Changing a minibinder one design at a time against a Streptomycetaceae oxidase family protein

The target is a pyridoxamine 5'-phosphate oxidase family protein from Streptomycetaceae, possibly a single domain of it, and the binder is a 63-residue minibinder. All structures and binding effects here are model predictions, and experiments might show something different.

Target sequence: MTVNGTSELDHAQCLALLGACRYGRVVFTDQALPVVVPVSCLLDRDGVVIGGCDDRRLDRLRDGDVVVFQADRASEAGDVTESVTVTGYTHSIHDAHEIDRIIGLAVDGYWCPKADEKIMSIGLTIVDGRRYLRAAG

Starting binder sequence: QKKLYPDNDVYYAELPDDSSIVIFRGNFYFIVDEEDNEEEGEYESVQELIDKLEEEGIEVEKV

In silico complex, binder last:
């Protein structure tokens, strides 16, 4: 339990956080059970693009499925944690030129997909963010 | 030399009309107004965009 409180991020702050995050997790239902899969991520103009996982559970997602994506980060001092959550529809990306463009946005090379890696976008239908203030000790 | 704004970062600024701009990799930005309506735009050089904002007196933050 935090002693210092929680506040909501406004929409611009949510977009900024989404753009700055490199990793997160996608949550979806598979055969009536919740599934959480860690993913690489980046923000493109049409949504959050995810992939970078050897986990075959992403193979079960179909175009148009509703999923949740979540990412977070902590400040350098460790006294602020921010979290953003996106609910949206998935769309698989198959075009090699589009994949090359998207991977180029990961300029530090943090996302180096394998040839058979599933890459998909999640539209920004519902975007919500939170800021947590924590005492450092 | 001039202050550098790498194109692999995300930048944020509040604008004089109380809207916000969020500048992303991939040559796009969003303007978000006080009611959370967003409008997309494009830029060619992040350095030139931010230099122009700062010339107008707008402080730009790295996210």
């Amino acid at each position: 339990m935090t002693v210092n409180g929680t506040s909501e991020l406004d929409h611009a702050q949510c977009l900024a956080l989404l753009g700055a995050c490199r990793y997160g997790r996608v949550v979806f239902t598979d055969q009536a059970l919740p599934v959480v899969v860690p993913v690489s991520c980046l923000l493109d103009r049409d949504g959050v693009v995810i992939g970078g996982c050897d986990d075959r559970r992403l193979d079960r997602l179909r175009d148009g499925d509703v999923v949740v994506f979540q990412a977070d980060r902590a400040s350098e001092a460790g006294d602020v944690t921010e979290s953003v959550t996106v609910t949206g529809y998935t769309h698989s990306i198959h075009d090699a030129h589009e994949i090359d463009r998207i991977i180029g946005l990961a300029v530090d090379g943090y996302w180096c997909p394998k040839a058979d890696e599933k890459i998909m976008s999640i539209g920004l239908t519902i975007v919500d963010g939170r800021r947590y203030l924590r005492a450092a000790g | 030399q001039k202050k550098l704004y790498p194109d692999n970062d995300v930048y944020y600024a509040e604008l004089p009309d109380d809207s916000s701009i969020v500048i992303f990799r991939g040559n796009f930005y969003f303007i978000v107004d006080e009611e959370d309506n967003e409008e997309e735009g494009e830029y060619e050089s992040v350095q030139e965009l931010i230099d122009k904002l700062e010339e107008e007196g707008i402080e730009v933050e790295k996210v």

The site centers on a target helix carrying H11, A12, Q13, L15, A16, G19 and A20. Around it lie the target's L43, R45, D46, R73, L105 and V107.

The starting binder lays its strands across this helix. Its V10, V22, F24, F30 and V32 supply nonpolar contacts, while D36 and E38 meet target H11. Binder F28, E40 and E42 gather around target R45, and N8 rests on target V107. Every mutation below is in the binder, and each design is made from the running best and compared with it.

Design 1 carries F30R/V32L/E42L and is predicted to bind far worse than the start. In the third strand, F30 lies against target L15 and V32 against target H11 and A12, while E42 in the fourth forms a salt bridge with target R45. The variant has no reliable pose, so its new contacts are unknown. Placing an arginine near R45 while removing an acid could be unfavorable, but the mutations cannot be judged separately.

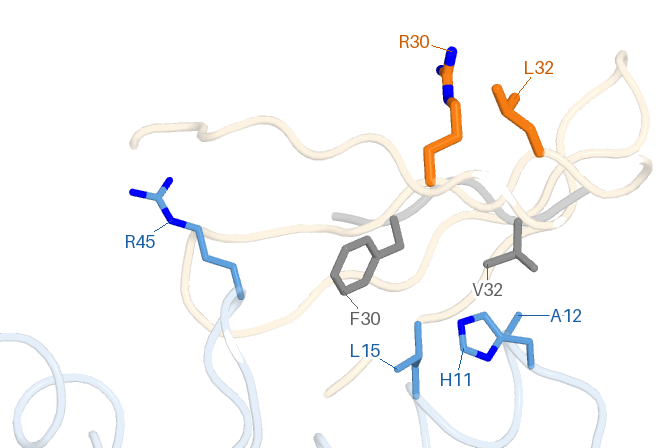
V32L and F30R beside target H11, A12, L15 and R45, with old side chains in gray, new ones in orange and target residues in blue. Here and below, any dashes link polar atoms that lie close in one sampled model; some don't hold up in repeat predictions, and the text doesn't count them.

With S20P/V22P/F30K, design 2 is also expected to be a much weaker binder. S20 and V22 sit in the second strand, the former grazing target A12 and the latter covering target A12 and A16. The model cannot place the variant with confidence. Proline lacks the backbone NH that strands use to pair, so the prolines may disrupt the sheet, and little can be concluded about the lysine.

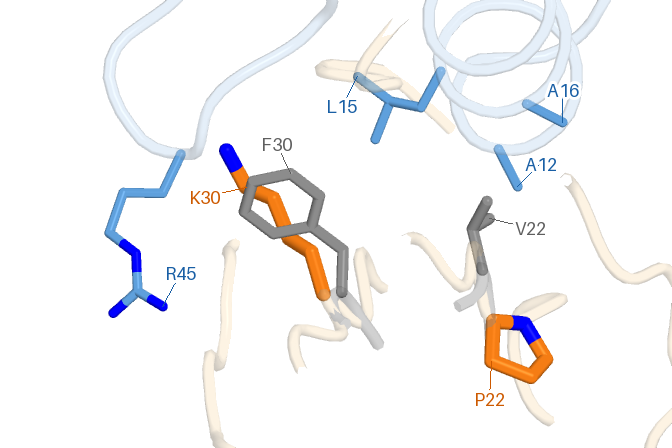
V22P and F30K, laid onto the earlier design's pose, with target A12, L15, A16 and R45.

Design 3 makes the mutation D36G, and predicted binding is improved. The aspartate, in the fourth strand, leans on target H11, which the glycine only brushes. Nearby, binder E38 gains contact with target L15. Removing the side chain may let this strand settle more comfortably against the helix. Design 3 becomes the running best.

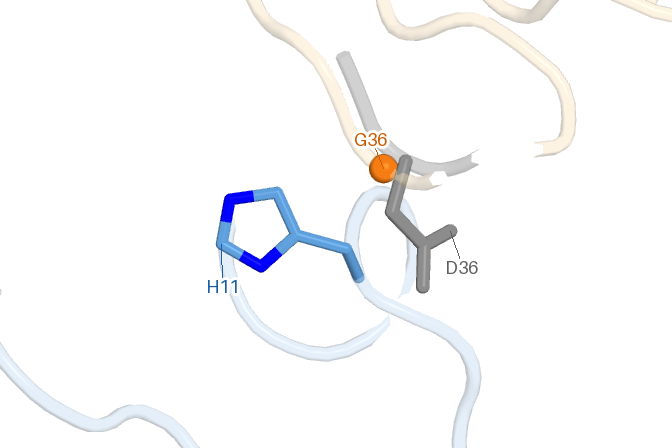
D36G next to target H11.

Design 4 introduces K52E and leaves predicted binding essentially unchanged. Position 52 is in the binder's helix, where neither residue keeps contact with the target, which probably explains why reversing the charge matters so little. The mutation is not kept.

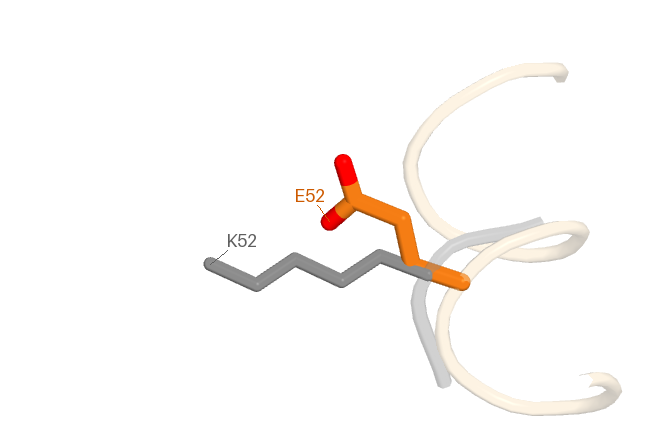
K52E, with no target residue close enough to be drawn.

V10I/R25K/F30Y gives design 5, which scores far below the running best. In the first strand, I10 reaches target A20 as well as G19. The loop residue R25 loses its hydrogen bond to the backbone of target G19 and its packing on V107 when it becomes lysine. Y30 stays on target L15 and adds a hydrogen bond to the backbone of R45. These mixed gains and losses do not readily explain so large a drop.

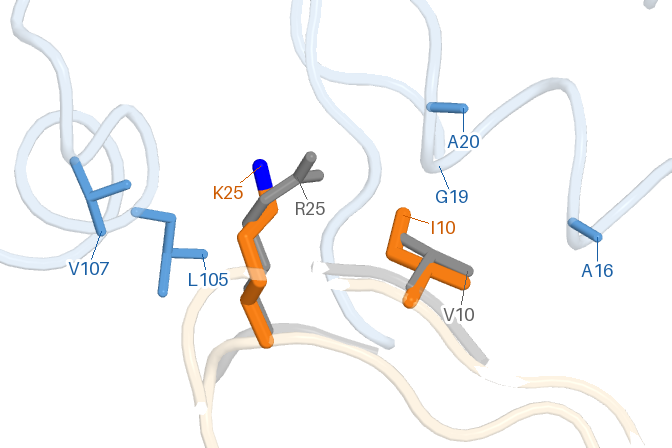
R25K and V10I with target A16, G19, A20, L105 and V107.

In design 6, V22M/V32I/G36P is expected to reduce affinity sharply, and no dependable pose emerges. Both valines fit against the target helix around A12, where longer side chains might hold the sheet away. Proline also stiffens the backbone where glycine allows freedom. Either effect could contribute.

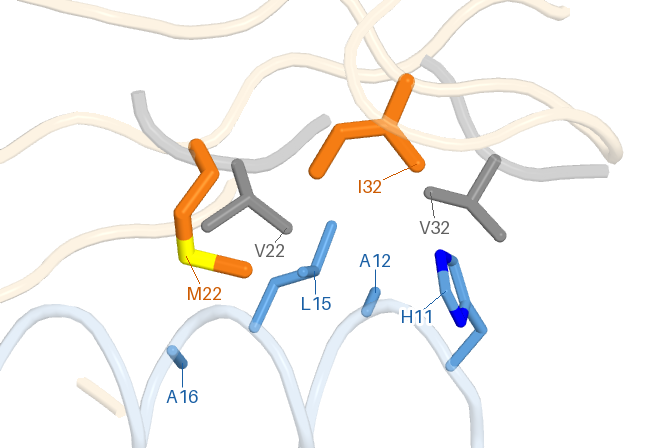
V22M and V32I facing target H11, A12, L15 and A16.

Design 7 combines F24W/F28L/E40M, and predicted binding is greatly reduced. F24, in the second strand, spans target L15, G19 and L43. Tryptophan keeps L43 and hydrogen bonds to its backbone, but gives up the helix contacts. In the third strand, L28 hardly reaches the target R45 that F28 lies against, and M40 in the fourth touches R45 without the glutamate's salt bridge. Binder V10 gains some packing, apparently too little to compensate.

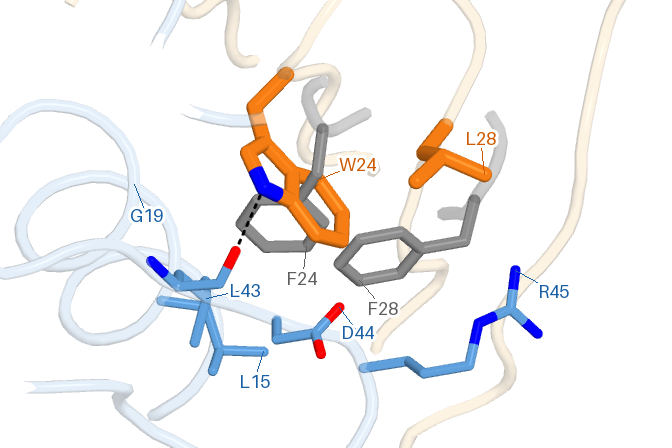
F24W and F28L among target L15, G19, L43, D44 and R45.

Design 8, with L4E, scores about level with the running best. This loop position makes no lasting contact with the target as either leucine or glutamate, so the interface has little reason to respond. Design 3 stays in place.

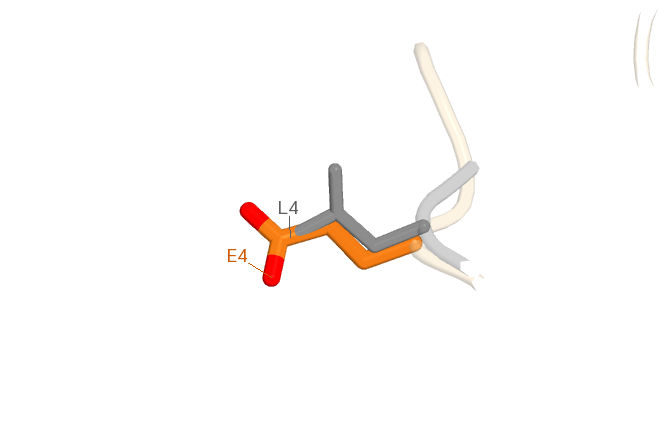
L4E, with no target residue near enough to appear.

Design 9 brings together D18G/F30K/V46A and is predicted to bind better. Binder positions 18, in the second strand, and 46, in the helix, stay clear of the target. Position 30 trades its packing on target L15 for a salt bridge with target D46, a natural partner for a long, positively charged side chain. Binder Y12 also comes onto target A12 and Q13, although E38 leaves target L15 and E40 ends up near the like charge of D46.

The lysine is the most visible contributor, but it is never tested alone. Its presence in design 2 shows that a mutation's companions can decide the result. All three mutations are carried forward in the new running best.

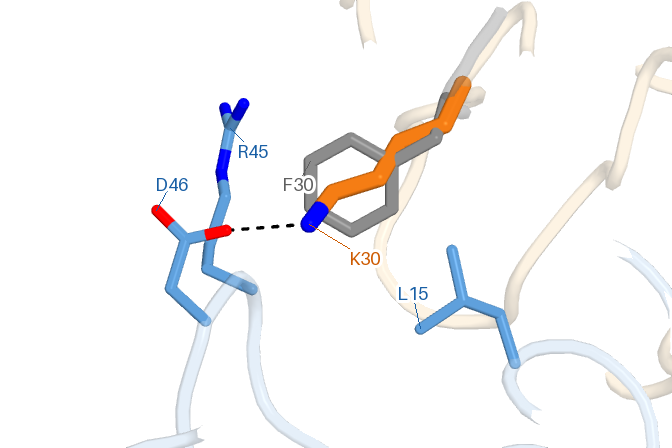
F30K with target L15, R45 and D46.

P6S/Y12L/R25I, in design 10, is expected to enhance affinity. Loop position 6 remains away from the target. In the first strand, leucine takes over the tyrosine's contacts with target A12 and Q13, and neighboring V10 gains target A16. I25 gives up the hydrogen bond to target G19 and only skims G19, L105 and V107.

A smaller residue at position 12 may let the strand lie closer to the helix, though that is an inference from a combined change. The lost hydrogen bond is evidently dispensable here, which cautions against blaming it alone for design 5. Design 10 is now the running best.

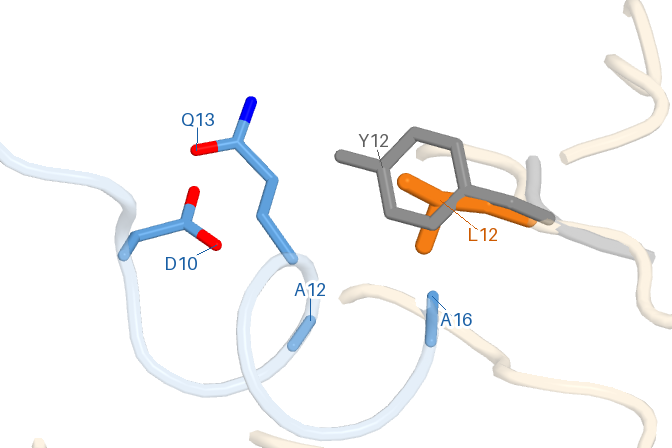
Y12L beside target D10, A12, Q13 and A16.

Design 11 has F24L/F28V/E38L and is expected to be a far weaker binder. L24 holds target L43 but no longer reaches L15 or G19, and V28 makes only a glancing contact with target R45. L38 still rests on target H11 but cannot hydrogen bond to it, and binder K30 loses its salt bridge. As in design 7, replacing both phenylalanines thins the packing, suggesting that their flat rings suit this surface.

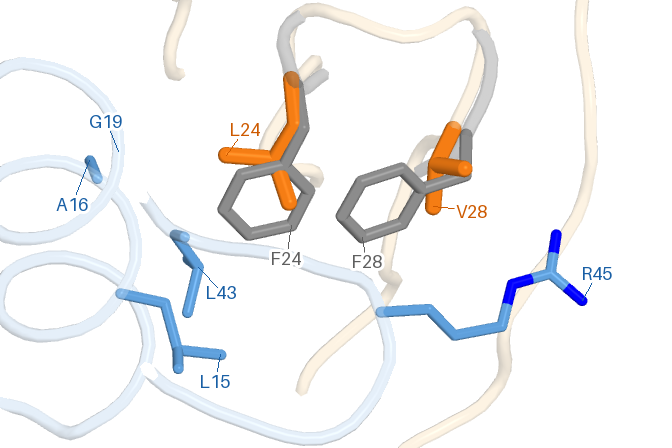
F24L and F28V with target L15, A16, G19, L43 and R45.

For design 12, E42A, predicted binding is about the same. Alanine loses both the packing and the salt bridge that glutamate makes with target R45. A salt bridge exposed to water can be worth little, since both charges are well solvated when apart, and that may be the case here. The running best keeps E42.

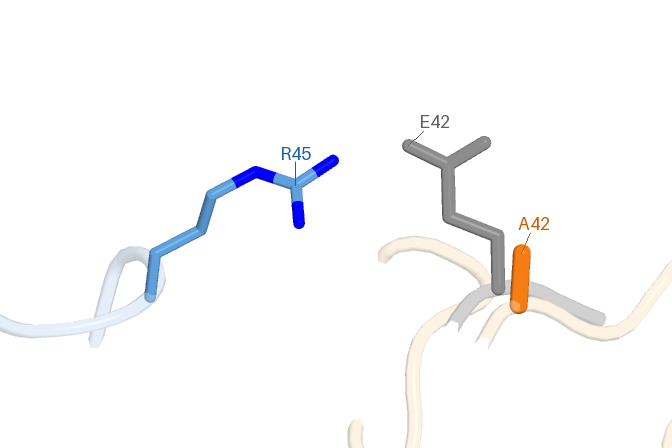
E42A near target R45.

Design 13 contains N8E/E38K/E40Q and scores well below the running best. E8 still sits on target V107, but K38 loses the glutamate's hydrogen bond and packing with target H11. Changing positions 38 and 40 removes negative charge near target D46, which looks helpful on paper. However, the pose shifts, pulling binder F24 off target L15 and G19 and F28 off target R45. That lost packing probably outweighs any relief of repulsion.

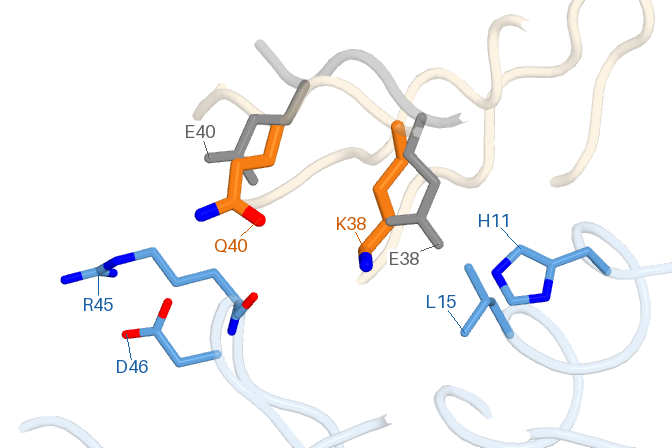
E38K and E40Q with target H11, L15, R45 and D46.

With F24Q/E40L/E42R in design 14, predicted binding falls steeply, and the binder's placement becomes uncertain. Glutamine puts a polar group where F24 covers a nonpolar patch of the target. Arginine at position 42 would also face target R45 with a like charge, a harsher change than the tolerated alanine. Both are plausible costs.

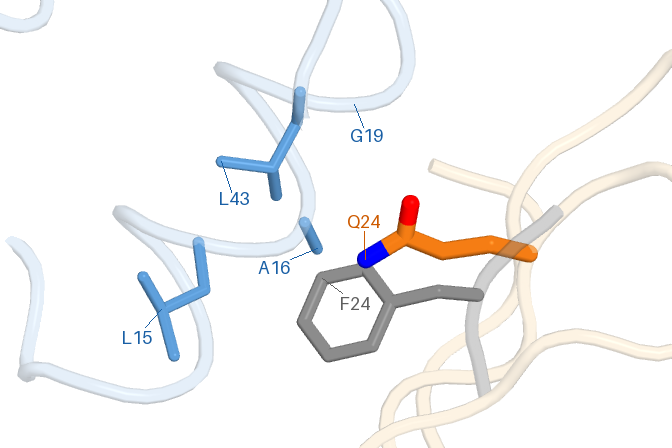
F24Q facing target L15, A16, G19 and L43.

Design 15, N8Y/V10E/F28Y, is predicted to bind much worse and yields no trustworthy pose. In the running best, V10 lies over target A16, G19 and A20, which offer no charged partner for a glutamate. The tyrosines also add bulk beside target V107 and R45, so the cause remains open.

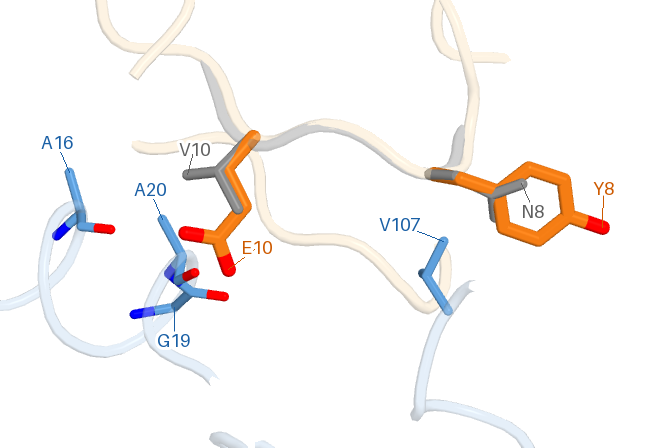
V10E and N8Y, overlaid on the earlier design's pose, with target A16, G19, A20 and V107.

Design 16 applies F24I/G26A/E40I, which is expected to lower affinity greatly. No convincing complex is modelled. Isoleucine is nonpolar but lacks the ring with which F24 spans target L15, G19 and L43. G26 sits in a short loop just touching target L105, where alanine might strain the turn. Removing the acid at position 40, near target D46, does not rescue the combination.

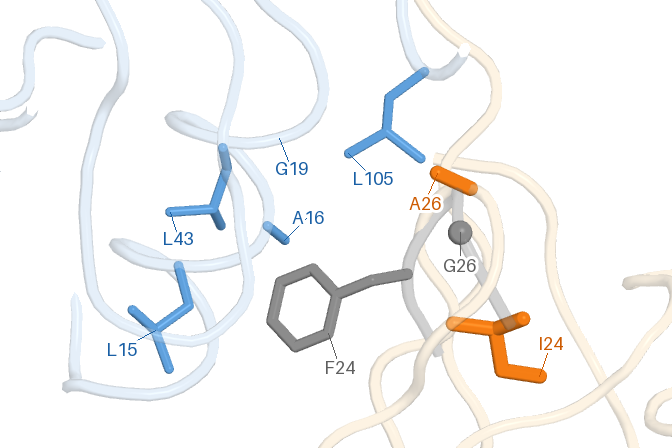
F24I and G26A with target L15, A16, G19, L43 and L105.

L12Y/F28D/K30H makes design 17, and predicted binding is strongly reduced, again without a settled pose. Tyrosine at position 12 is compatible with the interface in design 9, so suspicion falls more on the other mutations. Aspartate removes the ring lying against target R45. Histidine, shorter than lysine and mostly uncharged, is unlikely to preserve K30's salt bridge to target D46 and hydrogen bond to the R45 backbone.

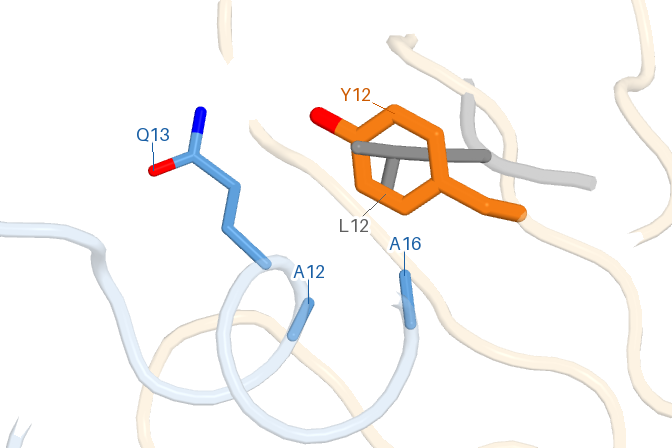
L12Y next to target A12, Q13 and A16.

Design 18 changes N8V alone and is expected to be a much weaker binder, with no clear pose. The asparagine sits in a loop against target V107, so valine might seem a good nonpolar match, and the contacts do not explain the loss. Asparagine readily adopts turn conformations that branched valine resists, so the loop's shape may be what matters.

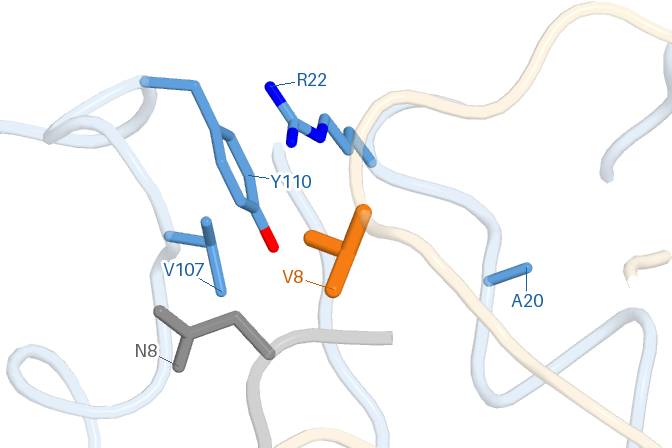
N8V, placed on the earlier design's pose, with target A20, R22, V107 and Y110.

In design 19, V22A leaves predicted binding roughly unchanged. Alanine gives up target A16 and only just meets A12. Binder K30 loses its salt bridge, but E38 and E40 are no longer close to the like charge of target D46, and E40 regains packing on R45. These changes may offset one another. The mutation is not adopted.

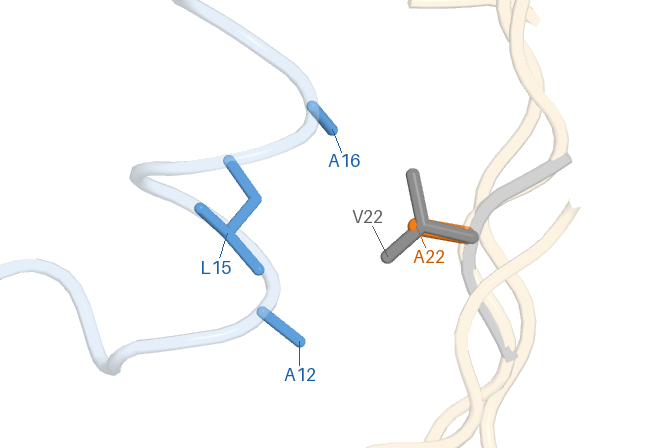
V22A with target A12, L15 and A16.

The best design overall is design 10, which carries P6S/Y12L/D18G/R25I/F30K/D36G/V46A. It has a confidently modelled interface and is predicted to bind far better than the start.

Final binder sequence: QKKLYSDNDVYLAELPDGSSIVIFIGNFYKIVDEEGNEEEGEYESAQELIDKLEEEGIEVEKV

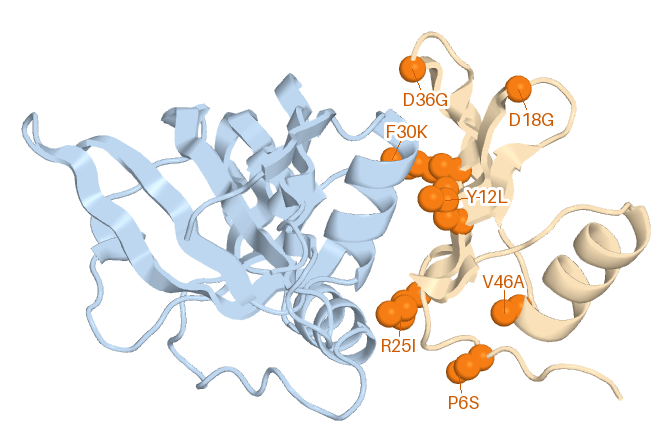
The whole final complex, with the target in pale blue, the binder in pale orange and side chains that differ from the start as orange spheres.

The predictions favor a binder whose sheet lies close against the target helix, with compact nonpolar side chains at binder positions 10, 12, 22 and 32. They favor phenylalanine at 24, across target L15, G19 and L43, and at 28, against target R45. Every design that replaces either ring fares much worse, though always with other mutations present. At the edges, the preferred binder residues are asparagine at 8, glycine at 36, glutamate at 38 for target H11, and lysine at 30 for target D46. Of these, only positions 8 and 36 are tested alone.

Binder positions 22 and 42 each tolerate alanine, and the remote positions 4 and 52 accept glutamate. The predictions argue against valine at position 8 and, less directly, against prolines in the strands, charge on the target's alanine and glycine patch, arginine facing target R45, and extra bulk at positions 22 and 32.